# Nanobody variants against a DUF3343 domain-containing protein

Target, a DUF3343 domain-containing protein from an Oscillospiraceae bacterium: MQRYCFTFRSITSAMQAQTLLKQAGIPAALMRTPSELRTHGCGYCLSVGEKSYFASESILMQGEKRYQKSYQRTEHGSWQEVEA

Starting nanobody, numbered sequentially along the chain: DVQLVESGGGLVQPGGSLRLSCAASESSFSTTPMAWYRQGPGEQRELVAVISDEGNTYYADSVKGRFTISRDNAKNMVYLLMSNLRPEDTAVYYCNRNPSGPWGQGTQVTVSS

Predicted starting complex, target first:
């Protein structure tokens, strides 16, 4: 079960980020941001597994941060923003 | 969690080469991406390279073409071969799977003439 997601304002930026992660061998699923997480303009997210989260975060922050926010799914099914 | 020991650093002249090693103590090593990071004097820790559990690689633009990350899952080892070293590569180098910690002591690389 994928337990993290990175949110994006556009499908283009989400697809570009997905391509970077795929090049690094990190599978990431592109989907619509869950409604409880939707903020102004962030309708898309990439979900990744727990073991890949930190590598993904590091890649997507290289140079310019490529995502808006990241979230972790709790054991109770809610989402918490990942603190830096 | 995973105990990580970095080694292989040293003092080298510009244009030189070094091979860093990272020994992991835990068997879950073979199922997770691993990375090298570095932190120069007064700088924030930055990503250098990532290697997936299947061997796919990613490099920061500043080191692409000069550094090579590799792994030996049977030995729980990750390596960083650094070639054509420059003074700006001077840093403490760390390997990790989780940048929130724990971190090892790192290994110092100093590139100076």
């Amino acid at each position: 079960m994928q337990r993290y997601c990175f949110t994006f304002r556009s499908i283009t930026s989400a697809m570009q980020a997905q391509t970077l992660l795929k090049q690094a061998g990190i599978p990431a699923a592109l989907m619509r941001t869950p409604s409880e997480l939707r903020t102004h303009g962030c309708g898309y997210c990439l979900s990744v597994g727990e073991k890949s989260y930190f590598a993904s975060e590091s890649i997507l922050m290289q140079g310019e941060k490529r995502y808006q926010k990241s979230y972790q799914r709790t054991e109770h099914g809610s989402w918490q923003e990942v603190e830096a | 969690d995973v105990q990580l020991v970095e080694s292989g650093g040293g003092l080298v002249q510009p244009g030189g080469s070094l091979r860093l090693s990272c020994a992991a103590s835990e068997s879950s090593f073979s199922t997770t991406p691993m990375a090298w990071y570095r932190q120069g004097p007064g700088e924030q820790r930055e990503l250098v390279a990532v290697i997936s559990d299947e061997g796919n690689t990613y490099y920061a633009d500043s080191v692409k073409g000069r550094f090579t990350i590799s792994r030996d899952n049977a030995k729980n080892m990750v390596y960083l071969l650094m070639s054509n070293l420059r003074p700006e590569d001077t840093a403490v180098y760390y390997c990790n799977r989780n940048p929130s910690g724990p971190w090892g002591q790192g290994t110092q690389v100093t590139v100076s003439s």

All structures and binding outcomes here were predicted by computer, and none was measured.

Variant 1 combined Pro33Val in CDR1 with Val50Leu and Tyr58Thr in CDR2. Pro33 had rested on target Ala55, Val50 on target Ile59, and Tyr58 on target Ala24 and Ile59. It was predicted to bind far worse than the starting design. No reliable complex emerged, perhaps because the nonpolar contacts with the target's helices had been reshaped together.

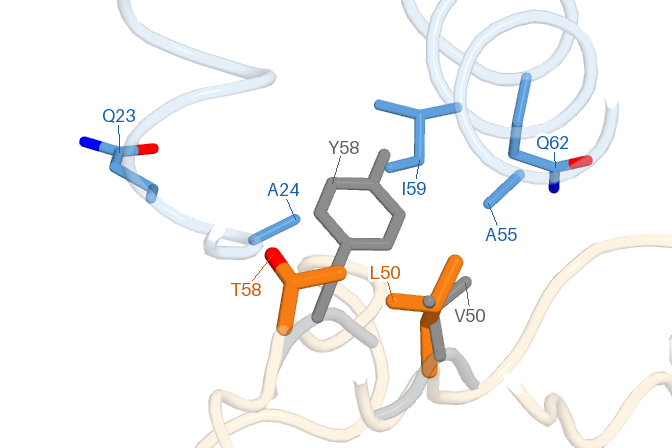
Tyr58Thr and Val50Leu near target Ala24, Ala55 and Ile59, with old side chains gray, new ones orange and target residues blue. Dashes in these pictures mark polar contacts in a single prediction; a bond that most other predictions lack is treated as absent in the text.

Variant 2 paired Val50Met with Pro99Leu in CDR3, replacing residues that lay against target Ile59 and Phe54, respectively. It scored far below the starting design, and its placement was uncertain. Longer, more flexible side chains may have fitted poorly despite remaining hydrophobic.

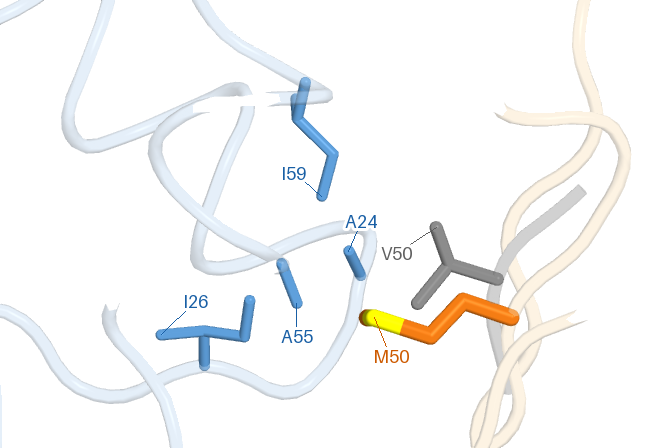
Val50Met near target Ala55 and Ile59.

Variant 3 carried Tyr58His and Pro99Leu, altering contacts with target Ala24, Ile59 and Phe54. The pair was expected to hurt greatly, and no dependable pose was found. Histidine offers less nonpolar surface and leucine lacks proline's rigidity, so either could have contributed.

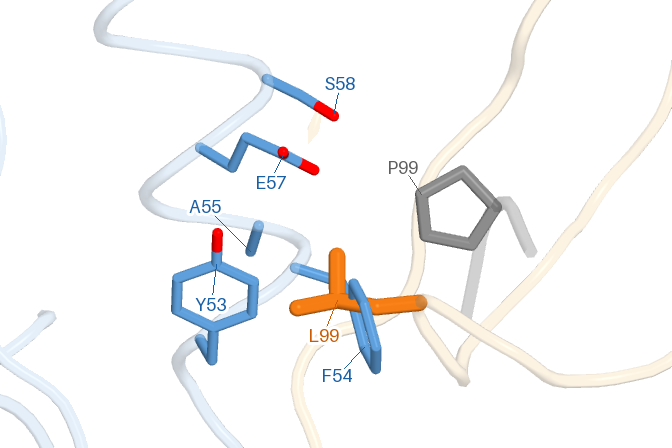
Pro99Leu overlaid on the earlier pose near target Phe54.

Variant 4 made Asn56Asp and Tyr58Glu in CDR2, where Asn56 had touched target Gly25 and Tyr58 had covered target Ala24 and Ile59. Predicted binding was much weaker, with no settled orientation. Negative charges probably suited this largely nonpolar patch poorly.

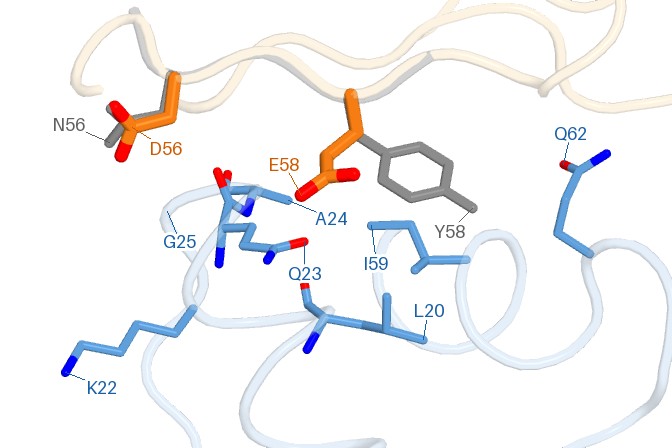
Asn56Asp and Tyr58Glu overlaid on the earlier pose near target Ala24, Gly25 and Ile59.

Variant 5 made only Asn56Phe, beside target Gly25. It scored about level with the starting design and was not kept. The ring lay against target Ala24 as well as Gly25, but these small residues apparently offered little to gain.

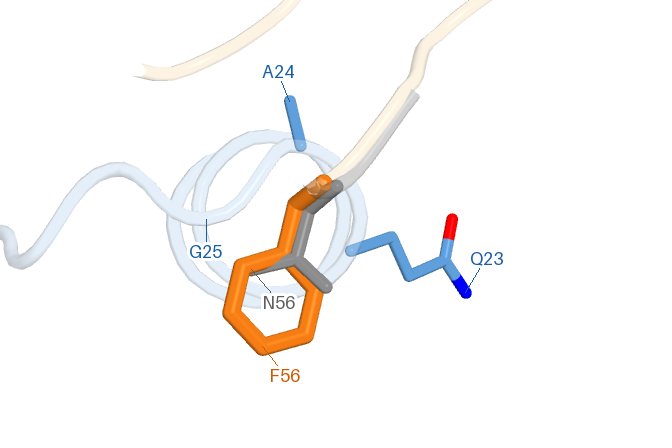
Asn56Phe near target Gln23, Ala24 and Gly25.

Variant 6 combined Ser52Gln, Asn56Leu and Tyr58Ser in CDR2. Binder Ser52 had grazed target Ala24 and Gly25, Asn56 had met target Gly25, and Tyr58 had met target Ala24 and Ile59. The set was predicted to be highly damaging and gave no trustworthy complex. Loss of the tyrosine ring or crowding by glutamine could have been responsible.

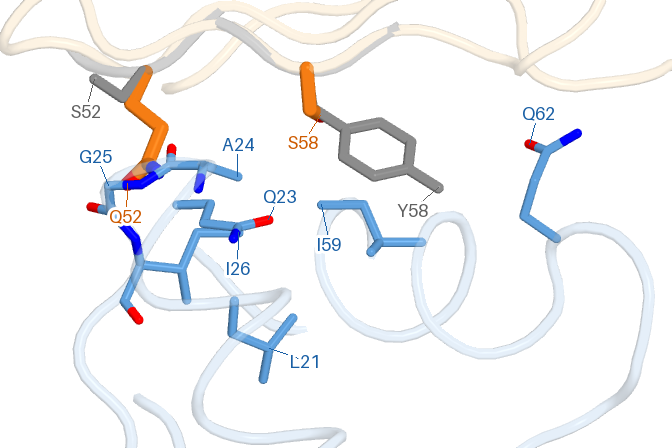
Ser52Gln and Tyr58Ser overlaid on the earlier pose near target Ala24, Gly25 and Ile59.

Variant 7 introduced Ser100Arg in CDR3, where serine had only brushed target Phe54. It was predicted to bind far more tightly and became the best design so far. Arg100 lay along target Phe54, formed a salt bridge with target Glu57 and hydrogen-bonded to the backbone of target Glu83. Its length probably let it cover the ring while delivering a positive charge to the acidic region beyond.

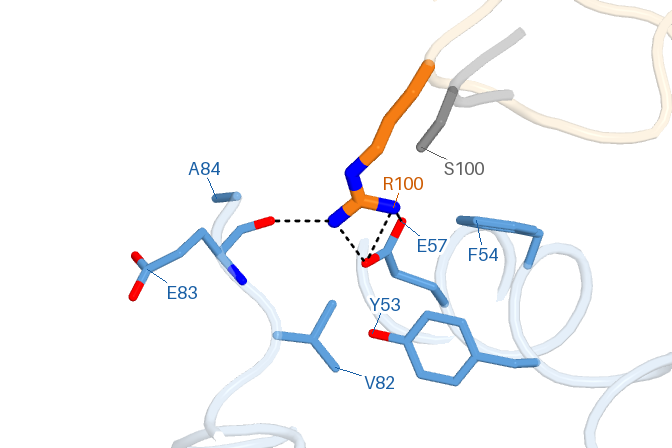
Ser100Arg near target Phe54, Glu57 and Glu83.

Variant 8 added Ser52Pro to variant 7, at a binder residue in marginal contact with target Ala24. It scored far below the best design so far and could not be placed reliably. So slight a contact hardly explained this; proline may have distorted the CDR2 backbone.

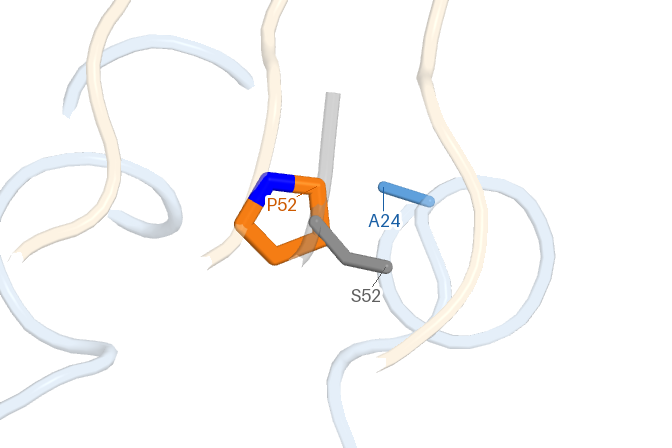
Ser52Pro near target Ala24.

Variant 9 joined Thr31Ile in CDR1 with Arg100Asn. Thr31 had skimmed target Lys51, while Arg100 had engaged target Phe54, Glu57 and Glu83. The variant was predicted to bind worse than variant 7. Ile31 remained at the fringe of Lys51. Asn100 hydrogen-bonded to target Glu57 and touched target Ala84, which probably did not make up for the lost charge and ring contact.

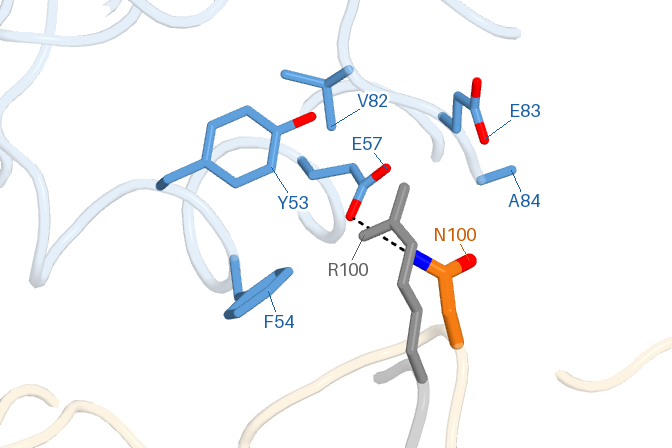
Arg100Asn near target Phe54, Glu57 and Ala84.

Variant 10 made Arg100Asn alone, replacing the same link to target Phe54, Glu57 and Glu83. Its predicted binding fell far below that of variant 7. Asn100 only grazed target Tyr4, again suggesting that a short, neutral side chain could not replace arginine. The contacts did not explain why the loss had been milder with Ile31 present.

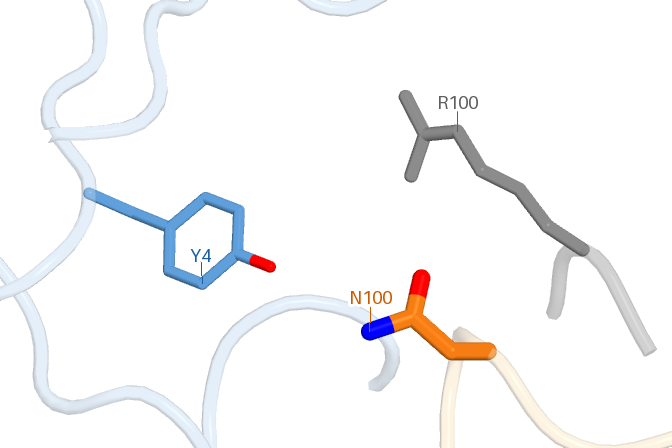
Arg100Asn near target Tyr4, with the earlier binder overlaid on the new pose.

Variant 11 paired Asp53Val in CDR2 with Asn98Arg in CDR3. Asp53 had no persistent target contact, and Asn98 had leaned on target Phe54. The replacements were expected to hurt badly. Val53 found no steady partner either, while Arg98 touched Phe54 and Arg100 lost its contact with that ring. The arginines may have competed for space, although an effect of Val53 was not excluded.

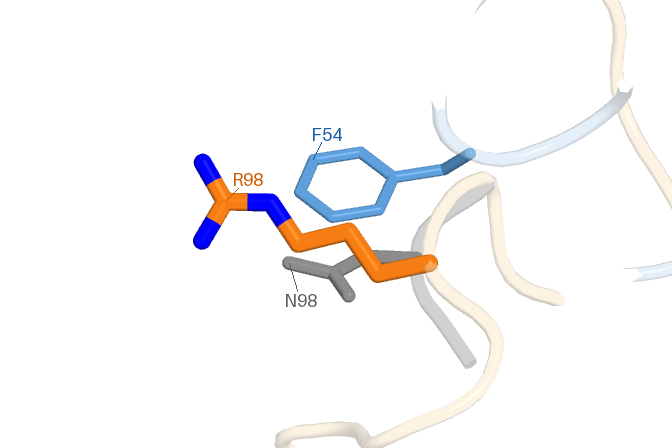
Asn98Arg beside target Phe54.

Variant 12 combined Pro33Gln, Tyr58Glu and Arg100Phe. Pro33 had met target Ala55, Tyr58 target Ala24 and Ile59, and Arg100 target Phe54, Glu57 and Glu83. It was predicted to bind far more weakly than variant 7, without a credible pose. The chemistry was plausibly mismatched throughout, with polar groups facing nonpolar surfaces and no charge left to pair with Glu57.

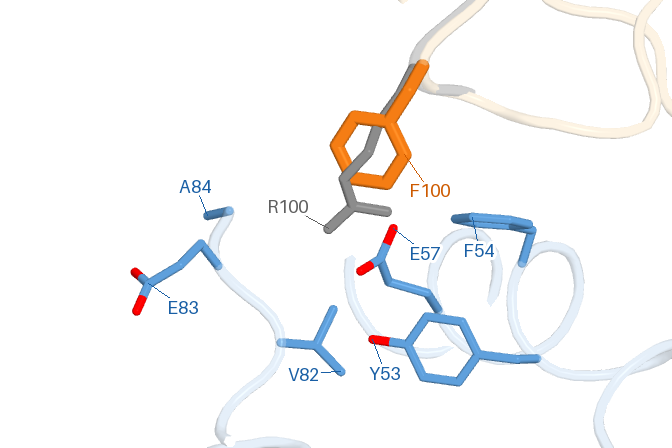
Arg100Phe overlaid on the earlier pose near target Phe54, Glu57 and Glu83.

Variant 13 made Thr31Glu and Asn56Gly, at residues that had grazed target Lys51 and rested on target Gly25, respectively. It scored above variant 7 and became the best design so far. Glu31 only brushed Lys51, and Gly56 lightly met target Ala24 and Gly25. Binder Tyr58 traded target Ala24 for target Gln62. Charge attraction to Lys51 or a more flexible CDR2 might have helped, but the replacements were not separated.

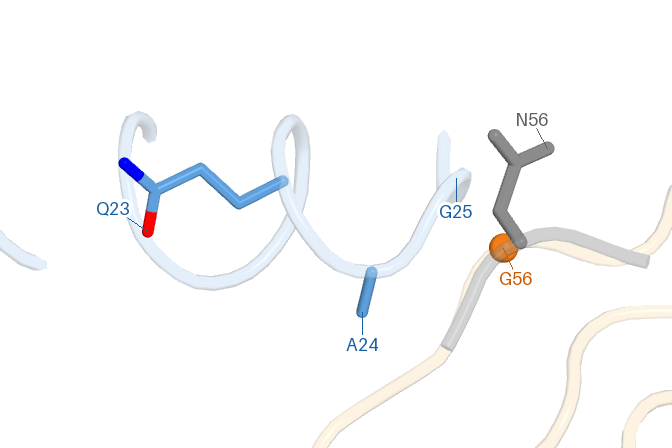
Asn56Gly near target Gln23, Ala24 and Gly25.

Variant 14 added Pro33Arg, Gly56Phe and Asn98Phe to variant 13. Pro33 had sat against target Ser52 and Ala55, Gly56 at the edge of target Ala24 and Gly25, and Asn98 against target Phe54. Binding was predicted to be far worse, and the complex was poorly defined. Since Phe56 had been tolerated in variant 5, bulk at binder position 33 or 98 seemed the likelier cause.

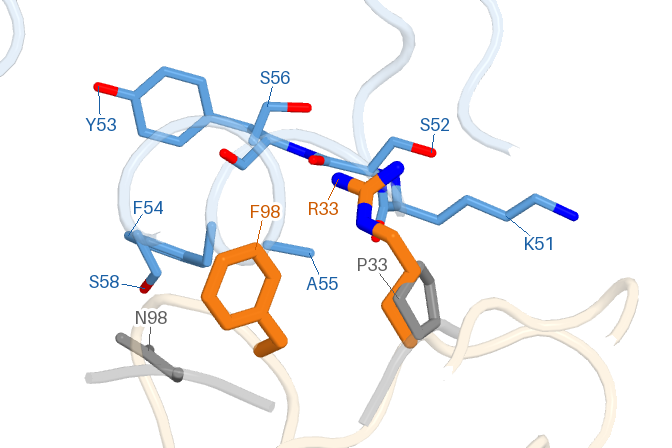
Pro33Arg and Asn98Phe overlaid on the earlier pose near target Ser52, Phe54 and Ala55.

Variant 15 carried Asp53Ile, Tyr58Leu and Arg100Ile. Asp53 had no steady partner, Tyr58 had touched target Ile59 and Gln62, and Arg100 had reached target Phe54, Glu57, Glu83 and Ala84. It scored far below variant 13, with no reliable placement. Aliphatic side chains presumably supplied neither tyrosine's broad face nor arginine's polar bonds.

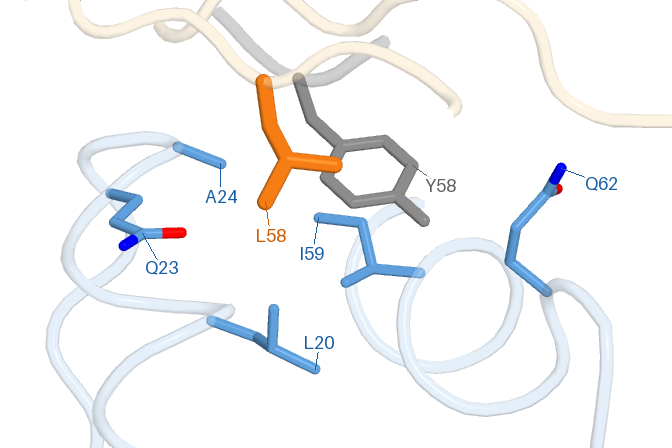
Tyr58Leu near target Ile59 and Gln62.

Variant 16 tested Arg100Val alone, at the residue spanning target Phe54, Glu57, Glu83 and Ala84. The replacement was predicted to be severely damaging. Val100 kept no lasting target contact, consistent with a need for both reach and positive charge.

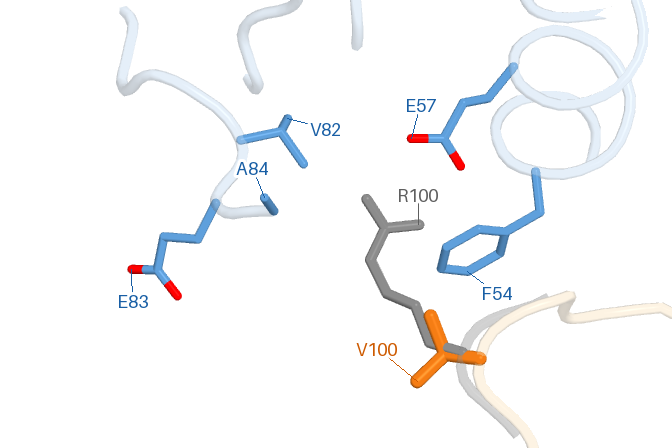
Arg100Val near target Phe54, Glu57 and Glu83.

Variant 17 combined Thr32Tyr in CDR1 with Ser52Gly and Glu54Lys in CDR2. Thr32 had grazed target Lys51, binder Ser52 had rested on target Gly25, and Glu54 had no steady partner. It was predicted to bind better than variant 13 and became the best design so far. Tyr32 lay against Lys51, Gly52 brushed target Ala24, and Lys54 remained unengaged. Binder Thr57 gained a backbone-to-backbone hydrogen bond with target Gln23, Leu47 reached target Gln62, and Tyr58 shifted its packing from target Gln62 to Leu20. The new ring may have cradled the lysine's nonpolar stem while glycine let CDR2 settle, though no replacement could be credited alone.

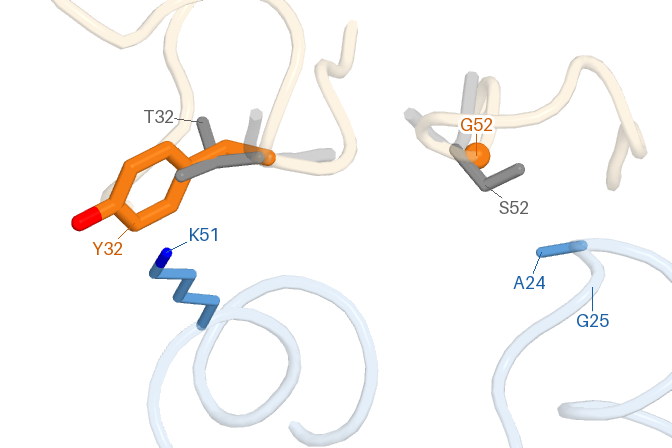
Thr32Tyr and Ser52Gly near target Lys51, Ala24 and Gly25.

Variant 18 added Pro33Leu, Gly52Phe and Tyr58Phe to variant 17. Pro33 had contacted target Ser52 and Ala55, and Gly52 had skimmed target Ala24. Tyr58 had covered target Leu20 and Ile59 and hydrogen-bonded to target Gln62. The variant was predicted to bind much more weakly, and its pose was unresolved. Added bulk at binder positions 33 and 52, or loss of the tyrosine hydroxyl, could have accounted for this.

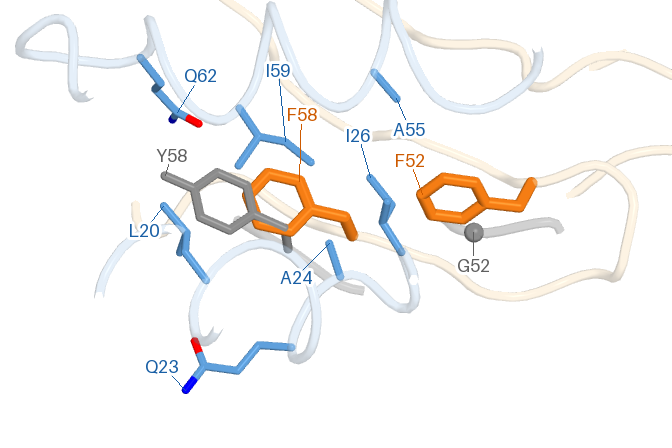
Gly52Phe and Tyr58Phe near target Leu20, Ala24, Ile59 and Gln62.

Variant 19 made Pro33Gly, Tyr58Arg and Arg100Asn. Pro33 had met target Ser52 and Ala55, Tyr58 target Leu20, Ile59 and Gln62, and Arg100 target Phe54, Glu57 and Glu83. It scored far below variant 17 and yielded no convincing complex. Arg100Asn had been damaging alone, and the other replacements may have cost nonpolar contact too.

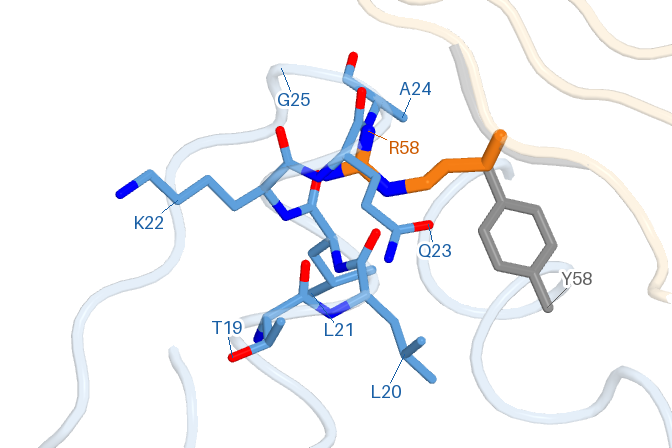
Tyr58Arg overlaid on the earlier pose near target Leu20, Gln23 and Ala24.

Variant 17 was the best design overall, carrying Thr31Glu, Thr32Tyr, Ser52Gly, Glu54Lys, Asn56Gly and Ser100Arg. It was predicted to bind far better than the start, with a confidently modelled interface in which Glu31 formed a salt bridge with target Lys51.

Final sequence: DVQLVESGGGLVQPGGSLRLSCAASESSFSEYPMAWYRQGPGEQRELVAVIGDKGGTYYADSVKGRFTISRDNAKNMVYLLMSNLRPEDTAVYYCNRNPRGPWGQGTQVTVSS

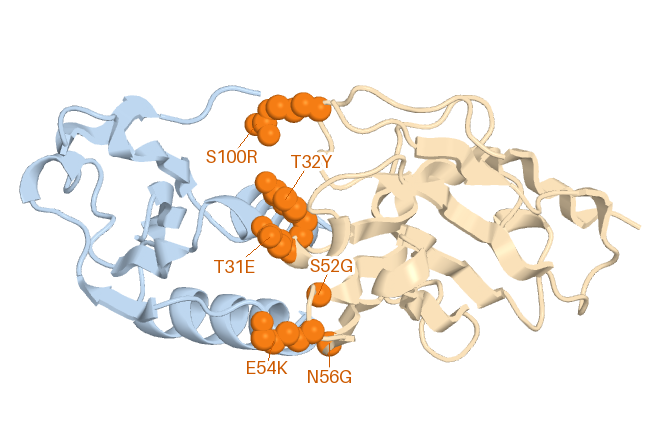
The final complex, with the target pale blue, the binder pale orange and side chains that differ from the start as orange spheres.

The predictions favored a binder that covered the target's helical surface from Lys51 to Gln62, with charged partners at its edges. The clearest preference was for long, positive Arg100, facing target Phe54, Glu57 and the Glu83 backbone. Binder Pro33, Val50, Asn98 and Pro99 supplied compact contacts with target Ala55, Ile59 and Phe54, while aromatic Tyr58 met target Leu20, Ile59 and Gln62. The framework contributed as well, with Tyr37 hydrogen-bonding to target Ser58, Leu47 against target Ser58, Ile59 and Gln62, and Ala60 against Gln62. Acidic Glu31 and aromatic Tyr32 beside target Lys51, and glycines at binder positions 52 and 56, were favored within combinations.

The predictions argued against short or neutral residues at binder position 100 and proline at 52. Every variant that altered binder Pro33, Val50, Tyr58, Asn98 or Pro99 also scored far lower, so these residues appeared best retained, although none was replaced on its own.